# Designing a minibinder for a Copia-like N-terminal domain

The target is a retrotransposon Copia-like N-terminal domain-containing protein from Brassicaceae, possibly just one domain of it.

Target sequence: MANIEKLQFPALDITGANYISWTTNVELHLESLALSETIKENNKSTAQEKAKSVIFLRRHLDESIIYDYAHMRDPKELWKSLKDRFDHQKDITLPLARDEWQSLRFQDFDKVINYNSAVLGTVAKLRYCGETITEAQMLEKTYTTFHKDHITLQQQYSCGDTPNFLI

Starting minibinder, 65 residues: SEALIRKYRKQREAIYMMMGQARGLLAESEDGAERRMAREMLADLKRHLVETLRELAEEEERARQ

Here is the predicted structure of the unmutated complex.
Amino acid sequence: MANIEKLQFPALDITGANYISWTTNVELHLESLALSETIKENNKSTAQEKAKSVIFLRRHLDESIIYDYAHMRDPKELWKSLKDRFDHQKDITLPLARDEWQSLRFQDFDKVINYNSAVLGTVAKLRYCGETITEAQMLEKTYTTFHKDHITLQQQYSCGDTPNFLI
Amino acid sequence: SEALIRKYRKQREAIYMMMGQARGLLAESEDGAERRMAREMLADLKRHLVETLRELAEEEERARQ
Repeated sequence: MANIEKLQFPALDITGANYISWTTNVELHLESLALSETIKENNKSTAQEKAKSVIFLRRHLDESIIYDYAHMRDPKELWKSLKDRFDHQKDITLPLARDEWQSLRFQDFDKVINYNSAVLGTVAKLRYCGETITEAQMLEKTYTTFHKDHITLQQQYSCGDTPNFLI
Repeated sequence: SEALIRKYRKQREAIYMMMGQARGLLAESEDGAERRMAREMLADLKRHLVETLRELAEEEERARQ
């Protein structure tokens, strides 16, 4: 391993402002090191794997945070404690991103490219907060909000209603 | 009118985008419900595309006169 003493991404800030970005980077790097199991409940990781993981975690923490958790040797317990302390931004960001998603309608945008950018931005926030938004859900969002100025496409399948008034 | 032309061009672009997404689902999804939804949407979008292209051509012709 070349130069493992150098930070590969910013250390977790004492305020937790970068918590979401930090957790994403940690998970990717532990996966690349085949250590992703060390932070999971009921893992079968070896003592060596756990030591490597906890050293990696500590290296990417602000010194004030390291002090607060100085005696933790189990990476899963450290990971959980950091989540308990810092994952409150998810409780704020997630409800806001959900409201954004609910409010998005194709008809509110003059240009398709602007709508698409808004969808992808909101989806990125939701995915970051642990929500799974699929390609099918994105298609369905566009499809169901496309026709507010036109025939309701879903009604054409089941009701027999004649679309007669859009545009 | 220019407003109708802009409207139909937006509709055309959205229909092309959704058809692409639906075809992607058919190529990659193994979920029967998703695949059925995508097929039904494609059929409906093709009908909408024909109508949109017809309306756009008519409006563009009027604008040239």

The site is mostly helical. It includes the target's aromatic F106, Y115, Y143, F146 and Y157, its aliphatic V112, A136 and L139, and the loop histidines H147 and H150. The binder meets it with helix 1 and helix 2. Every structure and outcome here comes from computation, not experiment.

## Helix 1 and the target's phenylalanines

Q: What does Y8M + A14G, both in helix 1, do to the starting design?

A: The pair is predicted to improve binding and becomes the running best. Binder position 8 has no stable contact either way. Binder A14 rested against target F106 and F146, whereas glycine only grazes F106 and V112. The pose shifts: binder K10 gains a hydrogen bond to the target's F106 backbone, and binder M17 and M41 reach target Y115 and E140, while binder L25 leaves target E135. Removing a methyl group may let the helix settle differently, though neither change is tested alone.

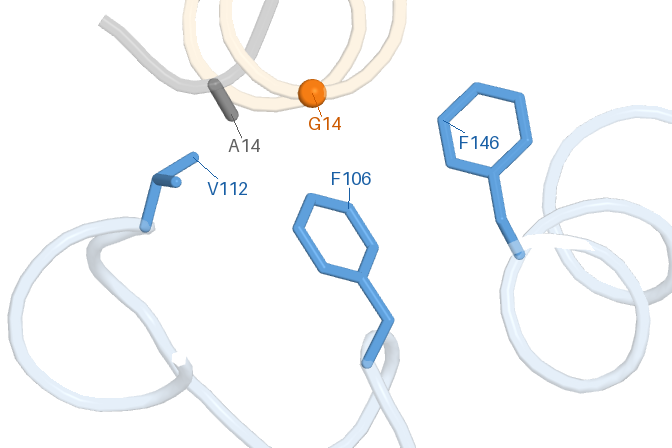
A14G near target F106, V112 and F146, with the old side chain gray, the new one orange and target residues blue. Each close-up shows one of several predicted models, with close polar atoms joined by dashes; the discussion ignores those that don't recur across predictions.

Q: How does Q11D, in helix 1, fare?

A: Predicted affinity rises, and the change is kept. Like the glutamine, binder D11 lies against target F146, but it adds a hydrogen bond to target H147. A carboxylate is a good partner for histidine, which plausibly explains the gain. Binder K10 also picks up target K111.

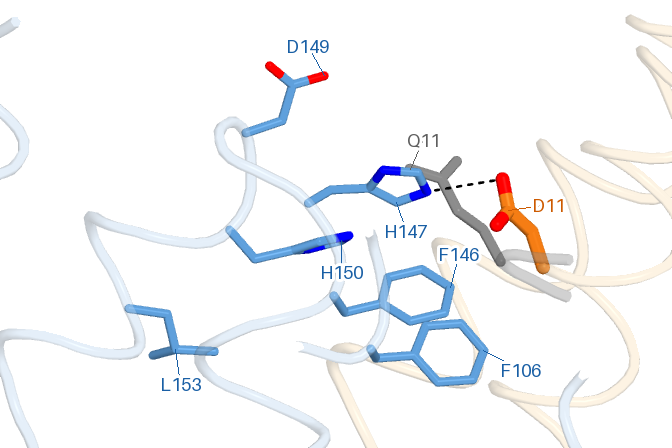
Q11D among target F106, F146, H147, D149, H150 and L153.

## Helix 2 and the edges of the site

Q: What follows from E13A + L45H, one change in each helix?

A: A large predicted loss, so the running best stands. Binder E13 lay against target V112, and binder L45 against target Y143; the mutant cannot be placed reliably. Alanine may be too short, or histidine too polar for the leucine's place against the ring.

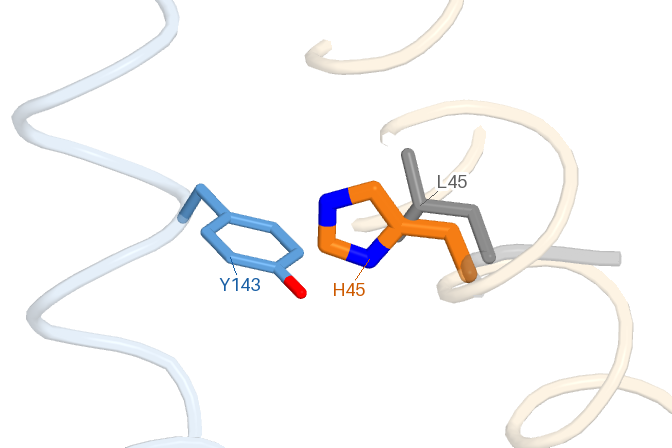
L45H beside target Y143, overlaid on the earlier pose.

Q: And D44Q + H48T, both in helix 2?

A: Predicted binding is about level, and the pair is not adopted. Binder D44 hydrogen-bonded to target Y143 and touched L153, while binder H48 leaned on target H150. Their replacements only brush target Y143 and F146, respectively. As the pose shifts, binder K10 leaves target K111 and binder K7 forms a salt bridge with target D149, which may offset the losses.

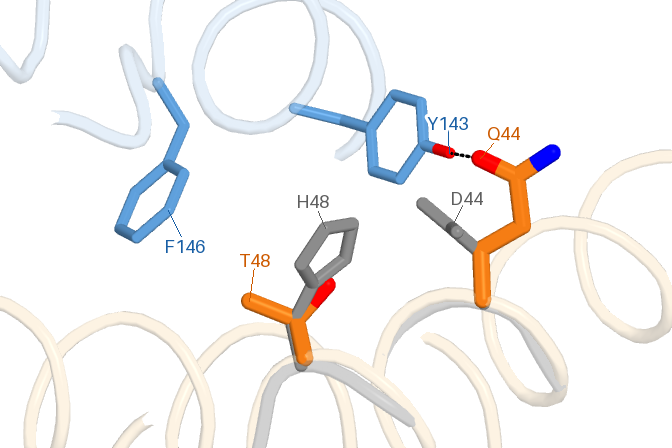
D44Q + H48T near target Y143 and F146, with the old binder overlaid on the new pose.

Q: What does reversing a helix 2 charge with R47E do?

A: The prediction hardly moves, and the running best keeps R47. Neither side chain holds a contact with the target, which probably explains why either charge serves.

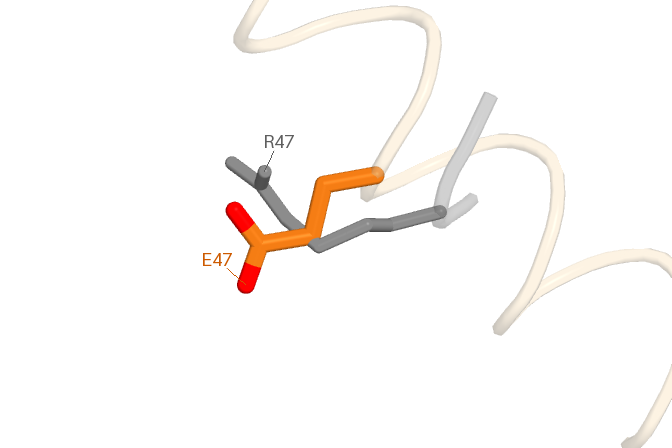
R47E, with no target residue near enough to draw.

Q: What about E34Q, in helix 2?

A: This mutant is far less likely to bind, by the model, and is discarded. Binder E34 sat against target A136, and with glutamine no dependable pose emerges. The two side chains are similar in size, so the lost charge may matter, but contact with an alanine does not explain why.

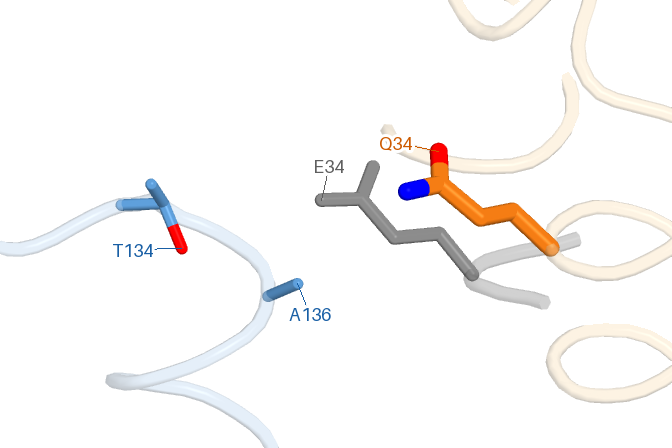
E34Q near target T134 and A136, overlaid on the earlier pose.

Q: How does M8Y + H48M, which restores the starting tyrosine, compare?

A: It brings a predicted gain and becomes the running best. Binder position 8 still makes no lasting contact. In helix 2, binder M48 keeps the histidine's contact with target H150 and adds F146, while binder K10 lets go of target K111. Flexible, nonpolar methionine suits an aromatic surface, making it the likelier contributor, though it is not tested alone.

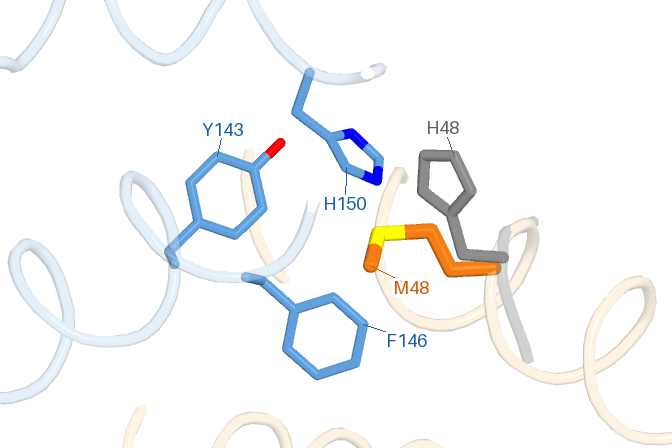
H48M beside target Y143, F146 and H150.

Q: What comes of M19L + K46E, in helices 1 and 2?

A: Predicted affinity rises, and both changes are carried forward. Neither binder position steadily touches the target before or after, so contacts do not explain the result. An effect on the binder's own fold or overall charge is possible.

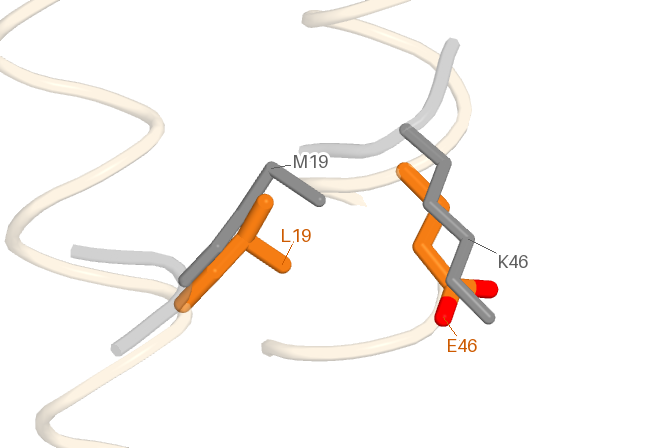
M19L + K46E, with no target residue within drawing range.

## The binding face of helix 1

Q: What happens with L25E, late in helix 1?

A: The change is predicted to impair binding severely and is dropped. Binder L25 covered target A136, and the mutant has no trustworthy placement. Glutamate would bring a negative charge to a nonpolar contact close to target E135, probably a poor match on both counts.

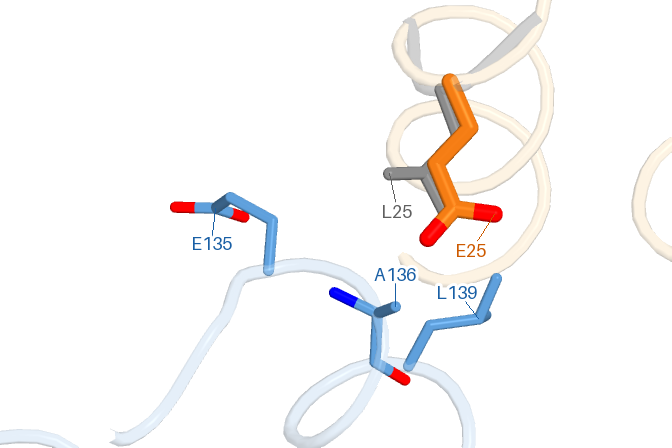
L25E near target E135, A136 and L139, overlaid on the earlier pose.

Q: How does M18I + E40A, spanning both helices, turn out?

A: Predicted affinity falls steeply, leaving the running best in place. Binder M18 nestled among target L139, T142, Y143 and F146; the shorter, branched isoleucine misses Y143. Binder A40 cannot make the glutamate's hydrogen bond to target Y157. Binder A22 replaces Q21 against target L139, and binder K10 stops resting on target F109. Either change could be responsible.

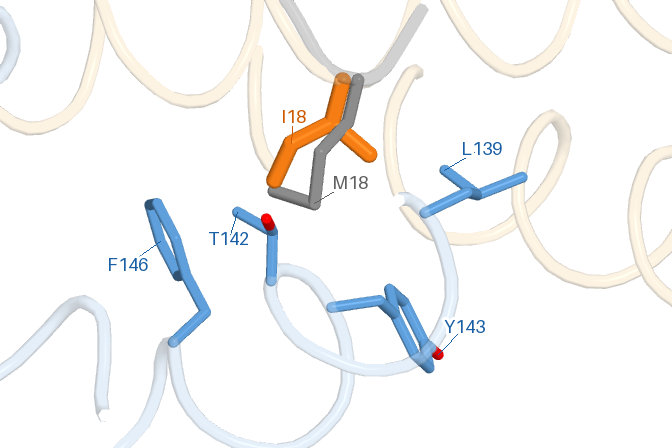
M18I among target L139, T142, Y143 and F146.

Q: What is the effect of E13M + I15F, both in helix 1?

A: A large predicted loss, and neither change is kept. Binder M13 still meets target V112 and binder F15 still meets target F146, but binder M48 loses its hold on F146. The bulkier ring may crowd the methionine out, although the contacts explain little of so large a drop.

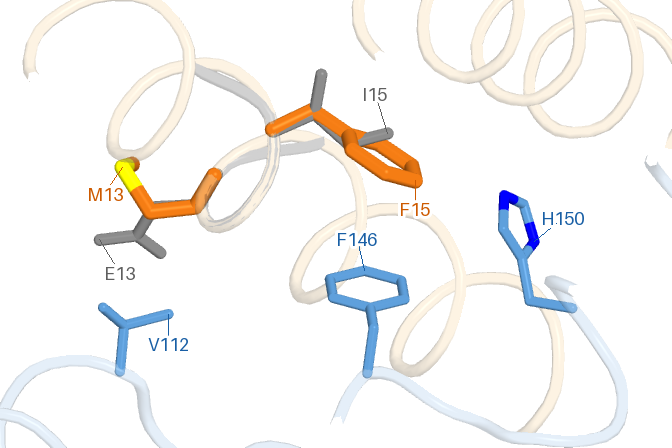
E13M + I15F near target V112, F146 and H150, with the old binder overlaid on the new pose.

Q: Where does G14R + A22E, also in helix 1, lead?

A: The model makes this mutant much less likely to bind, so it is set aside. Binder G14 sat lightly by target F106, V112 and F146, and binder A22 by target L139. The pose is now different: binder R14 meets target R59 and I66 and hydrogen-bonds to the L61 backbone, while binder E22 forms salt bridges with target R58 and R73. The original nonpolar site probably cannot accommodate one or both of these larger, charged residues.

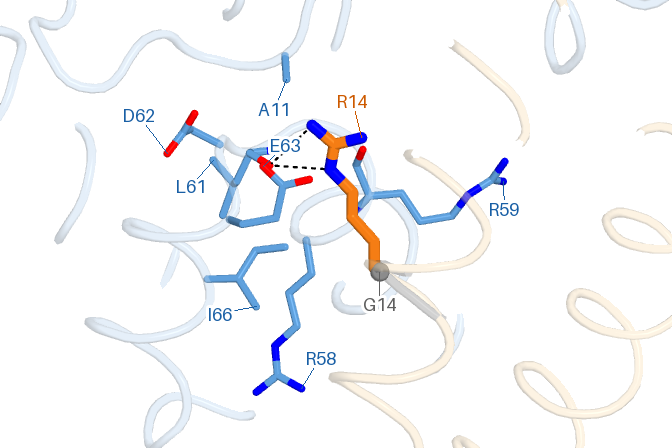
G14R near target A11, R58, R59, L61, D62, E63 and I66, with the old binder overlaid on the new pose.

Q: And K7Q + L25N, toward opposite ends of helix 1?

A: The pair is predicted to impair binding greatly and is not retained. Binder Q7 loses the lysine's faint contact with target H147. Binder N25 only skims target A136 and L139, where leucine sat firmly on A136. The pose shifts, and binder K10, M17 and E34 no longer rest on target F109, Y115 and A136, respectively. As with L25E, a polar residue may suit this spot poorly, though K7Q could contribute.

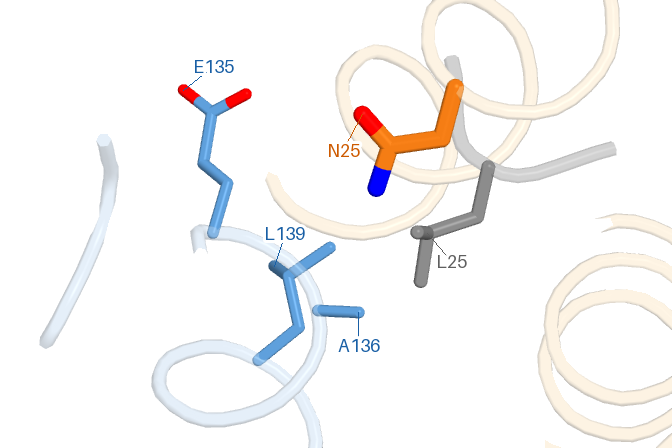
L25N beside target E135, A136 and L139.

## Around the target's A136 and Y143

Q: What does M37V + D44M do in helix 2?

A: Predicted affinity drops sharply, and the running best stays. Binder M37 spanned target A136, E140 and Y157, while binder D44 hydrogen-bonded to target Y143 and touched L153. The mutant has no reliable pose. Valine has less reach and favors helices less, and methionine cannot reproduce the aspartate's bond. Since D44Q + H48T gave up that bond without a predicted cost, its loss may not be the whole explanation.

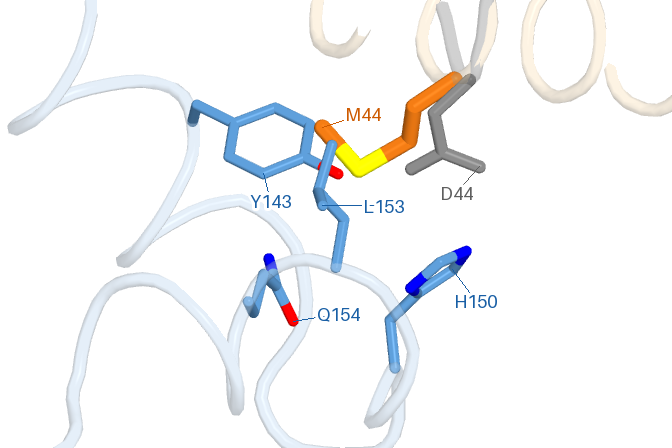
D44M near target Y143, H150, L153 and Q154, overlaid on the earlier pose.

Q: How does M37W fare on its own?

A: Predicted binding is essentially unchanged, so methionine stays. Binder W37 keeps target A136 and E140, trading Y157 for L139 and C159. Meanwhile binder E34, M41 and L45 lose target A136, E140 and Y143, respectively. The large ring seems to fit, but at its neighbors' expense.

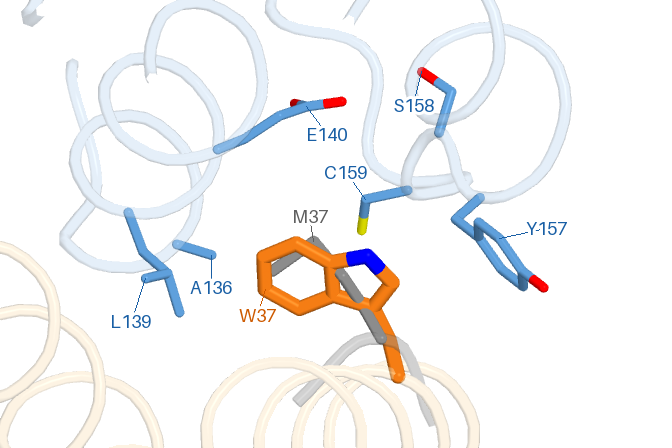
M37W among target A136, L139, E140, Y157, S158 and C159.

Q: What about M18I + L25Y, both in helix 1?

A: The result is a large predicted loss, and the pair is rejected. No credible pose remains to preserve binder M18's contacts with target L139, T142, Y143 and F146, or binder L25's with target A136. Isoleucine may lack reach, or tyrosine may be too bulky; their effects cannot be separated.

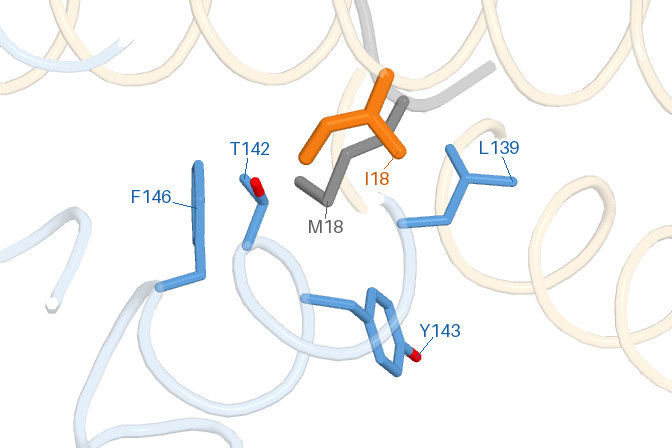
M18I beside target L139, T142, Y143 and F146.

Q: What does L25F + R47F, a phenylalanine in each helix, bring?

A: This mutant is far less likely to bind, by the model, and is not taken forward. Its placement is uncertain. Binder L25 lay on target A136, whereas binder R47 had no steady partner. Phenylalanine is nonpolar like leucine, so shape may matter at position 25, though an exposed ring at position 47 could also hurt.

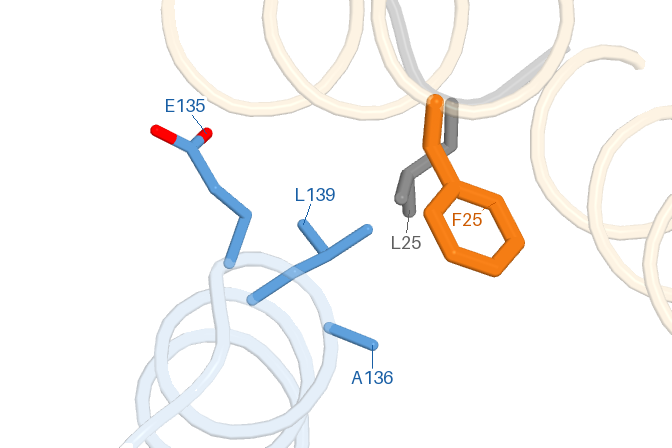
L25F near target E135, A136 and L139, overlaid on the earlier pose.

## The whole interface

The best design carries Q11D + A14G + M19L + K46E + H48M. It is predicted to bind far better than the start, with a confidently modelled interface.

Final sequence: SEALIRKYRKDREGIYMMLGQARGLLAESEDGAERRMAREMLADLERMLVETLRELAEEEERARQ

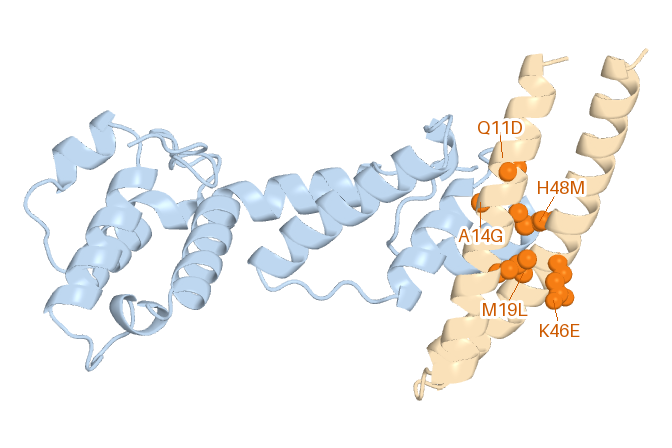
The final complex, with the target pale blue, the binder pale orange and side chains that differ from the start as orange spheres.

The predictions favor a nonpolar center. Binder M18, M41 and L45 gather around target Y143, with M18 and M41 also covering L139. Binder I15, M18 and M48 meet target F146, and binder M17 lies on target V112 and Y115. Binder position 37 accepts methionine or tryptophan. Position 25 does best with leucine against target A136: every mutant with a charged, polar or aromatic residue there is a large predicted loss, although only L25E is tested alone.

Around that center, the predictions favor polar partners. Binder K10 hydrogen-bonds to the backbone of target F106 and F109, and binder E40 and D44 to target Y157 and Y143. Aspartate is preferred to glutamine at binder position 11, though its bond to target H147 is not evident in the final model. Binder E34 is best left acidic.

The predictions also argue, less directly, for keeping binder positions 14 and 22 small, and against isoleucine at 18, valine at 37, histidine at 45 and phenylalanine at 15. Each of these cautions comes from paired changes, so it remains tentative.